# Editing a nanobody against Immunity protein 50

Target, Immunity protein 50: MRITLTALHSDPSSALWVDFRCAFGEGRGQWLGAPPQVAQEHEVELSLEDEFRWQHNLWASAGPEPQMTRDKDGLHITGQLLQVDEDGGAALAIGASIILLSVQGCTRPLPGFISLLARQVSLQPLAL

Starting nanobody, numbered sequentially along the chain: QVQLQESGGGLVQPGGSLRLSCAASGTTRPLKVLGWYRQAPGKERELVASITIDGYPQYAESVEGRFTISRDNVKNTLYLQMNSLKPEDTAMYYCRDFFSKSWGQGTQVTVSS

Predicted complex (target, then binder):
């Protein structure tokens, strides 16, 4: 996913968090690469480490518009859930990008549009 | 443990076609989500296309309608059919297994008159 960094936040625990914008809106996540600078563009893989449970923090959406927004509660994503395996491993599409997550209790036919609230978001830059 | 090997790159004229292949080894099960990335000189890797085990594809806007991703789950092989190639498609193309986070070594595609 192509992103532009809009802010950097570090805390005493040494975690580096970034605010970013992308084609689908805005987000915030933990930066897993070398320290970046504001206004840099990066290709990243976005990972959601949350345990997602149907109708708790992940639910059906009318779709089809991919969306990403952030607020005080976390990162809100609307996309298309493509596949959920027997072990709960799942793939979510937002535009052309693939996000990996763990899902429990999904009984809806797939593929299907969903929204989720994530709080454990990481960004892995795909540098040279 | 998953190993990926790309092939099928080469030199082609604008408007030409190439078909890339990626053979997966080090696993006995079909891989779940596979994709193609590309990296032009001086740029970061960008996602070109991805496909699920059930064959649901996704495409970057810049290649939609020109490129077709497909897979053979029996051979555990990923394909990229590239048609109507443009000089802007010149890049090293990489196979990606999303769940193992494995990369191939890349295959060069050069579109030049």
């Amino acid at each position: 996913m192509r992103i532009t960094l809009t802010a950097l936040h570090s805390d005493p625990s040494s975690a580096l968090w970034v605010d970013f914008r992308c084609a689908f809106g805005e987000g915030r996540g933990q930066w897993l690469g070398a320290p970046p600078q504001v206004a840099q563009e990066h290709e990243v893989e976005l990972s959601l480490e949350d345990e997602f449970r149907w109708q708790h923090n992940l639910w059906a959406s009318a779709g089809p518009e991919p969306q990403m927004t952030r607020d005080k509660d976390g990162l809100h994503i609307t996309g298309q859930l493509l596949q959920v395996d027997e072990d709960g491993g799942a793939a979510l599409a937002i535009g052309a990008s693939i996000i990996l997550l763990s899902v429990q209790g999904c009984t809806r036919p797939l593929p299907g549009f969903i929204s989720l609230l994530a709080r454990q978001v990481s960004l892995q830059p795909l540098a040279l | 443990q998953v190993q990926l090997q790309e092939s099928g790159g080469g030199l082609v004229q604008p408007g030409g076609s190439l078909r890339l292949s990626c053979a997966a080894s080090g696993t006995t099960r079909p891989l779940k989500v596979l994709g193609w990335y590309r990296q032009a000189p001086g740029k970061e890797r960008e996602l070109v296309a991805s496909i699920t085990i059930d064959g649901y594809p996704q495409y970057a806007e810049s290649v939609e309608g020109r490129f077709t991703i497909s897979r053979d789950n029996v051979k555990n092989t990923l394909y990229l059919q590239m048609n109507s190639l443009k000089p802007e498609d010149t890049a090293m193309y990489y196979c990606r297994d999303f769940f193992s986070k494995s990369w191939g070594q890349g295959t060069q595609v050069t579109v030049s008159s």

None of these binders has been made or tested, so every structure and outcome here is computed rather than measured.

## Step 1: K32Q+R96Y

Q: What happens with K32Q in the binder's CDR1 loop and R96Y in its CDR3 loop?

A: Predicted affinity is lower, so the starting nanobody remains the working design. K32 forms salt bridges with target D85 and D87, and R96 forms one with target E45. Their neutral replacements make hydrogen bonds instead, Q32 to target Q83 and Y96 to E45. Binder K101 takes up a salt bridge with E45, but binder Y37 and F98 lose their contacts with it. Either edit could be responsible for the decline.

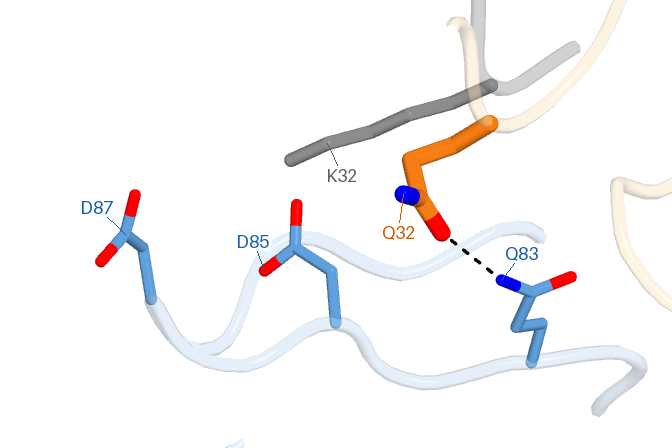
K32Q beside target Q83, D85 and D87, with the old side chain gray, the new one orange and the target's residues blue. These views use one predicted model apiece and draw its polar contacts as dashes; some don't hold up in repeat predictions, and the text doesn't count them.

## Step 2: S50Y+R96N

Q: How does the design fare with S50Y in CDR2 and R96N in CDR3?

A: Predicted binding is far weaker, and neither edit is kept. In the working design, the small S50 lies against target I98 and R96 pairs with target E45. The variant cannot be placed reliably on the target, so its contacts are unknown. Added bulk at 50 and lost charge at 96 are both plausible causes.

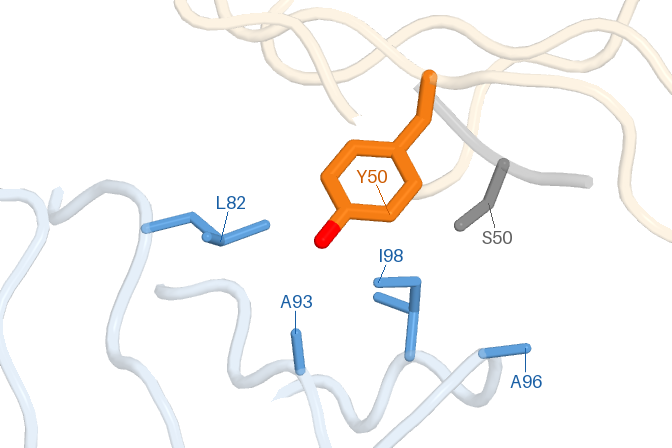
S50Y with target L82, A93, A96 and I98.

## Step 3: T28D

Q: What does T28D, which adds a negative charge to CDR1, do?

A: It leaves predicted affinity about the same, and the working design keeps T28. Neither threonine nor aspartate makes a lasting contact with the target here, which probably explains why the charge matters so little.

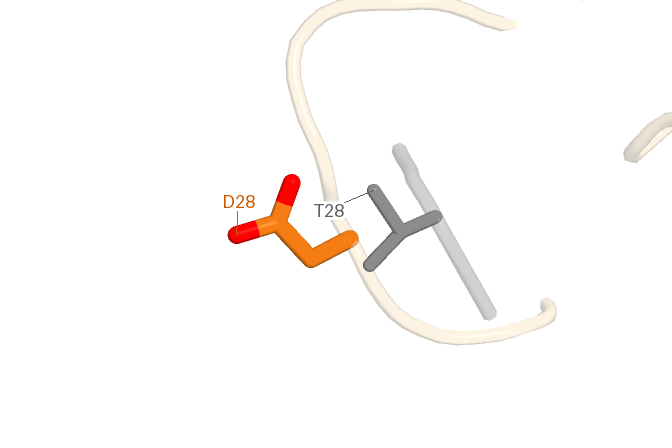
T28D, with no target residue near enough to be drawn.

## Step 4: V33S+F98V

Q: What follows from V33S in CDR1 together with F98V in CDR3?

A: The pair gives far lower predicted affinity and is dropped. Beforehand, V33 only grazes target A91 and I98, while the F98 ring rests against target E45, I98 and L100. No dependable structure emerges for the variant complex. Both edits remove nonpolar surface facing a largely hydrophobic patch, a likely cost, though their shares cannot be separated.

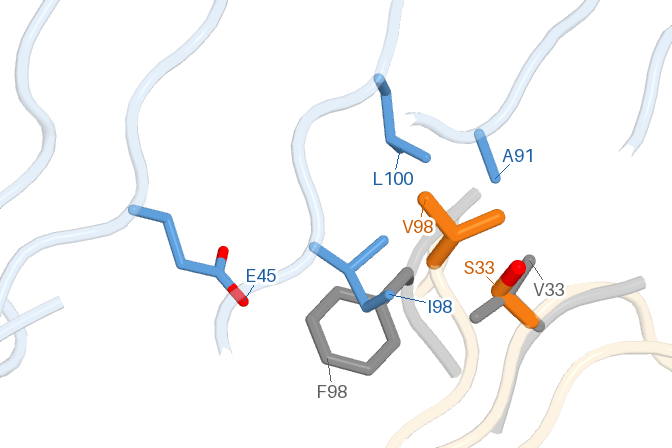
V33S+F98V laid onto the earlier design's pose, with target E45, A91, I98 and L100.

## Step 5: D54S+R96D

Q: What is the effect of combining D54S in CDR2 with R96D in CDR3?

A: Predicted binding is much weaker, so the working design stays as it is. D54 has only a marginal contact with target Q83, whereas R96 has its salt bridge to target E45. Aspartate at 96 would set one negative charge near another. That repulsion is a reasonable suspect, but the variant's position on the target is uncertain and D54S may contribute.

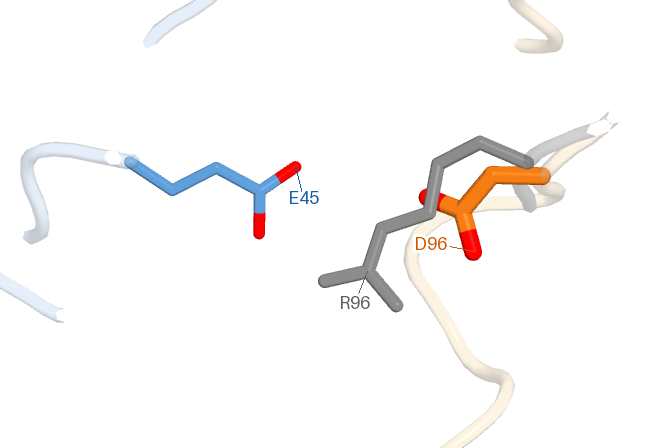
R96D overlaid on the earlier design's pose, with target E45.

## Step 6: K32G

Q: What happens when K32G removes a side chain from CDR1?

A: Predicted affinity is higher, and K32G enters the working design. The lysine's salt bridges to target D85 and D87 disappear, and glycine merely brushes target Q83. Elsewhere, binder R29 gains a salt bridge with target E86, binder V33 settles against Q83, and binder E44 meets the target at E43. Binder E44, F98 and F99 also give up some contacts. Glycine's flexibility may let CDR1 sit in a way that serves its neighbors better, outweighing the lost charge pairs.

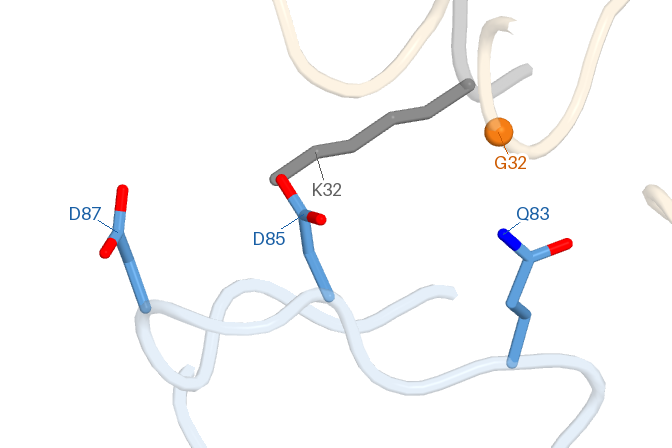
K32G with target Q83, D85 and D87.

## Step 7: S50Y

Q: How does S50Y in CDR2 do as a single edit?

A: It makes predicted binding weaker, so S50 stays. Tyrosine keeps serine's contact with target I98 and also reaches target L82, while binder K101 meets target L100. However, binder L47 loses its contact with I98, binder Y56 leaves target P111, and binder Q58 loses a hydrogen bond to target Q80. The large ring seems to win its own contact by disturbing its neighbors.

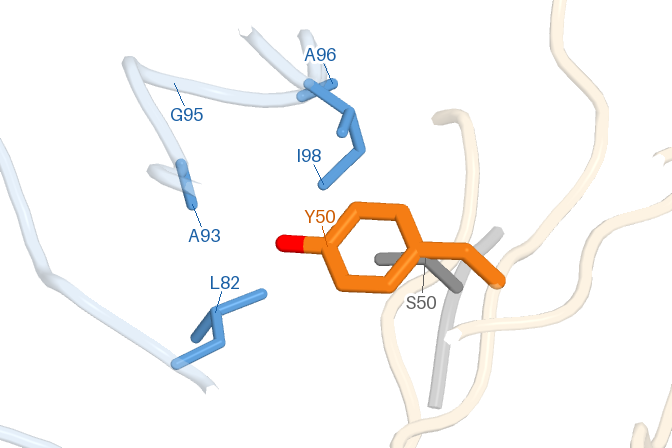
S50Y with target L82, A93, G95, A96 and I98.

## Step 8: T52S

Q: What comes of T52S, which trims a methyl group from CDR2?

A: Predicted affinity is essentially unchanged, and T52 is retained. Threonine sits against target L82, while serine only skims L82 and Q83. Other contacts shift in both directions: binder V33 gains target I98, for instance, as binder L47 loses it. The gains and losses may roughly cancel.

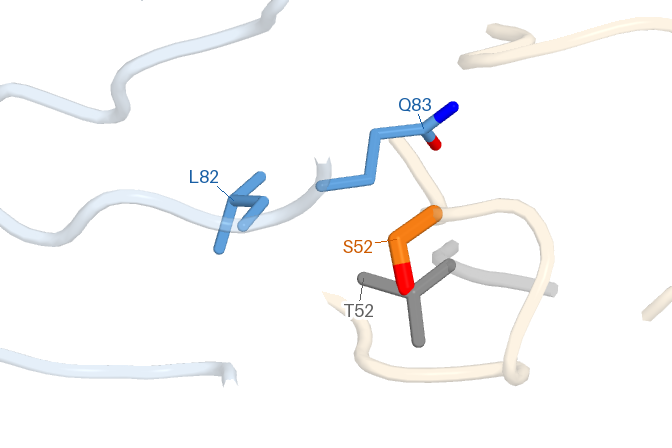
T52S with target L82 and Q83.

## Step 9: F99S

Q: How does the design respond to F99S in CDR3?

A: Predicted binding becomes far weaker, and the edit is discarded. The phenylalanine covers target D85, G89, A90 and A91, whereas serine retains just a faint contact with D85. Glycine and alanine leave a strand's surface open enough for a broad ring to lie on it, and serine is probably too small and polar to take that role.

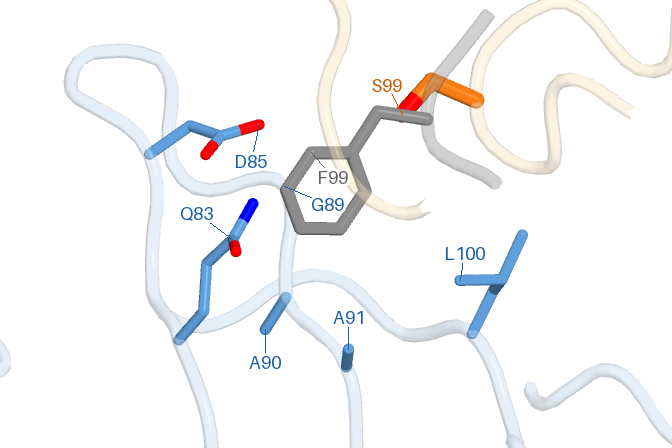
F99S with target Q83, D85, G89, A90, A91 and L100.

## Step 10: Y56T

Q: What does Y56T in CDR2 change?

A: Predicted affinity is lower with threonine, so the working design keeps Y56. The tyrosine reaches target P111, and aromatic rings often stack favorably against proline. Threonine makes no persistent target contact, and binder L47 also loses target I98. The shorter side chain apparently cannot span the gap.

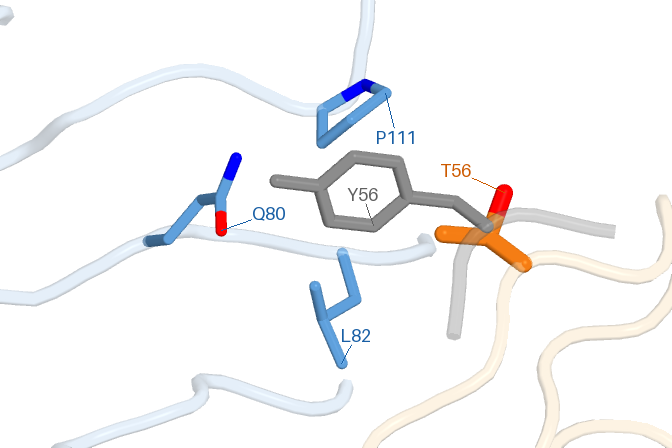
Y56T with target Q80, L82 and P111.

## Step 11: V33L

Q: What happens when V33L lengthens a CDR1 side chain?

A: Predicted binding is stronger, and V33L joins K32G in the working design. Valine lies against target Q83 and A91; leucine lies against A91 and I98. Although binder S50 loses its own contact with I98, that hydrophobic target residue now has a nonpolar partner at 33. The extra reach likely gives a better chemical match.

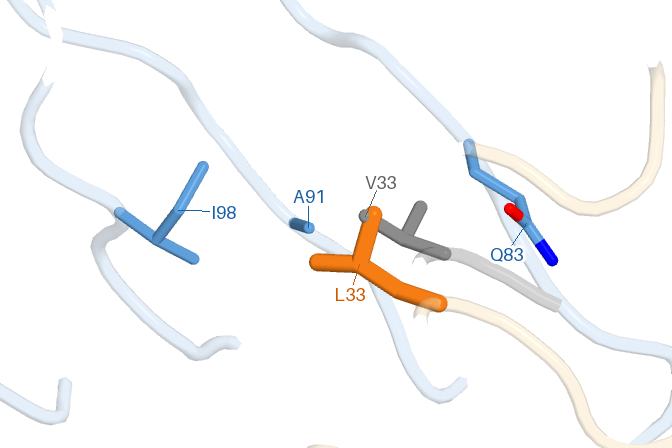
V33L with target Q83, A91 and I98.

## Step 12: Q58S

Q: What is the result of Q58S in CDR2?

A: The result is lower predicted affinity, and the edit is not carried forward. Glutamine leans on target L82, while serine has no stable contact with the target. Both are polar, so the difference probably lies in length: glutamine's carbon chain can reach the leucine.

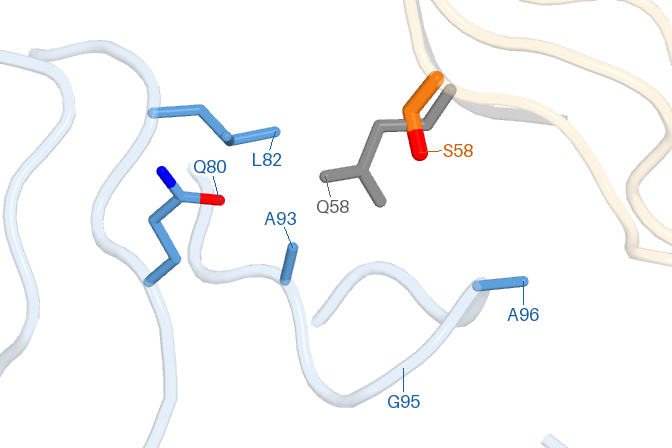
Q58S with target Q80, L82, A93, G95 and A96.

## Step 13: I53V+Q58H

Q: How do I53V and Q58H, both in CDR2, fare together?

A: Together they give weaker predicted binding, leaving the working design unchanged. Valine at 53 preserves isoleucine's contact with target Q83, including the hydrogen bond from the binder's backbone. Histidine at 58 leaves target L82 for A93 and A96 and hydrogen-bonds to the backbone of target G95. Losing L82 may matter, as with Q58S, but the contacts do not settle the cause and I53V is never tried alone.

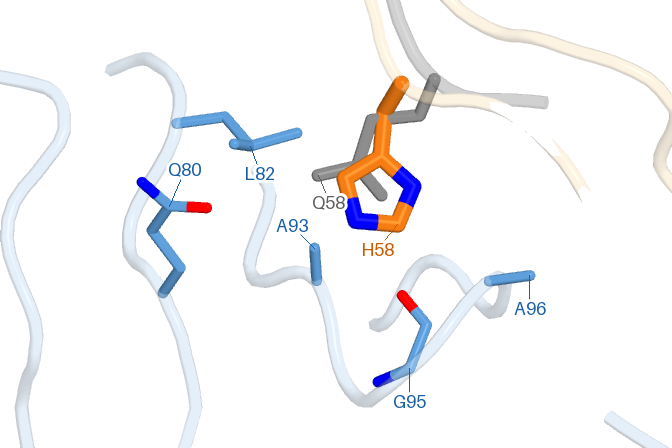
Q58H with target Q80, L82, A93, G95 and A96.

## Step 14: R29T+L33N

Q: What do R29T and L33N do when combined in CDR1?

A: Predicted affinity is far lower, and both edits are set aside. In the working design, R29 forms salt bridges with target E86 and D87, and L33 contacts target A91 and I98. The variant has no trustworthy modelled arrangement to compare. Threonine removes the charge, and asparagine puts a polar amide in place of a similarly sized hydrocarbon, so either or both could explain the drop.

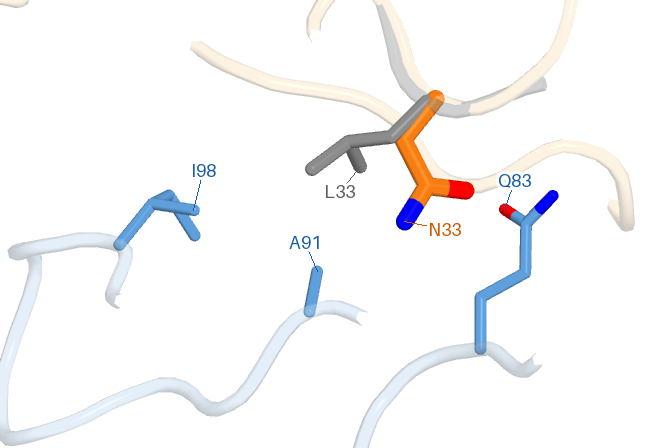
L33N placed onto the earlier design's pose, with target Q83, A91 and I98.

## Step 15: Q58I+Y59F

Q: What follows from the adjacent CDR2 edits Q58I and Y59F?

A: Predicted affinity comes out higher, and the working design takes both. Isoleucine at 58 keeps glutamine's contact with target L82 and adds target A96, while binder Y56 gains a hydrogen bond to target Q80. Residue 59 only grazes A96, with or without its hydroxyl. The contacts suggest that a nonpolar side chain suits position 58, but neither edit is isolated, so the credit belongs to the pair.

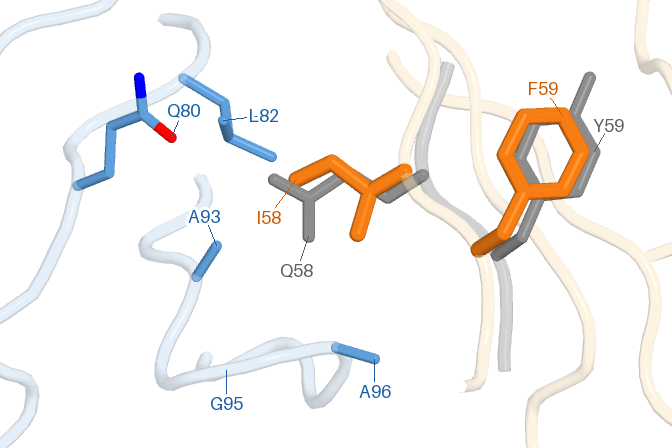
Q58I+Y59F with target Q80, L82, A93, G95 and A96.

## Step 16: L33A

Q: What happens when L33A shortens a CDR1 side chain?

A: Predicted binding is far weaker, so L33 stays. Leucine rests on target I98, while alanine loses that contact and only just reaches target Q83 and A91. Binder S50 regains I98, evidently without making up the difference. Together with V33L, this suggests that position 33 needs nonpolar bulk and reach.

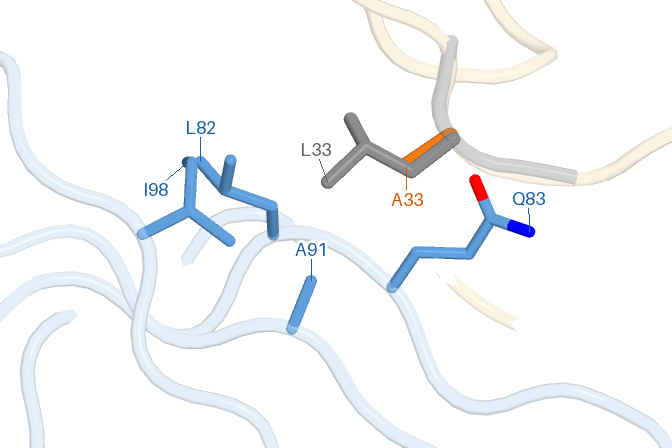
L33A with target L82, Q83, A91 and I98.

## The resulting design

Q: Which design is best overall?

A: It is the working design from step 15, carrying K32G+V33L+Q58I+Y59F. Its predicted affinity is far higher than the starting nanobody's, and its interface is modelled with confidence.

Its sequence is: QVQLQESGGGLVQPGGSLRLSCAASGTTRPLGLLGWYRQAPGKERELVASITIDGYPIFAESVEGRFTISRDNVKNTLYLQMNSLKPEDTAMYYCRDFFSKSWGQGTQVTVSS

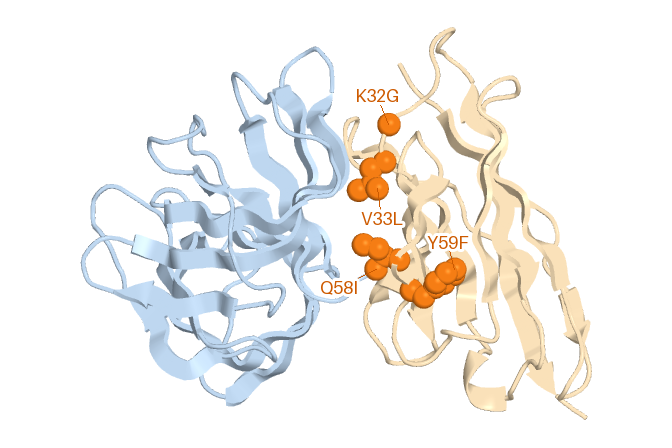
The whole final complex, with the target pale blue, the binder pale orange and the side chains that differ from the start as orange spheres.

## What the target wants from a binder

Q: Which positions carry the interface, and what do they need?

A: The predictions favor nonpolar cover over the target's strands. Binder position 33 does best with leucine, which reaches target I98, and position 99 with a broad ring over target D85 and G89 to A91. Binder Y56 supplies a ring long enough to meet target P111. With support only from paired edits, the predictions also favor binder F98 on target I98 and L100, and binder I58, alongside F59, on target L82 and A96.

Around this patch, the favored design pairs positive side chains with target acids: binder R96 with E45 and binder R29 with E86. Neither arginine is edited alone, but every variant lacking one has weaker predicted binding. Binder framework residues Y37, Q39, E44 and R45 meet the target's C-terminal end, though no step probes them.

Q: What should a design avoid?

A: The predictions disfavor small side chains at binder positions 33, 56, 58 and 99, a bulky tyrosine at 50, and probably polar residues at 33 or loss of the positive charge at 96. They also caution against judging a residue by its own contacts alone: at 32 they favor glycine over a salt-bridging lysine, apparently because of what the neighboring residues gain.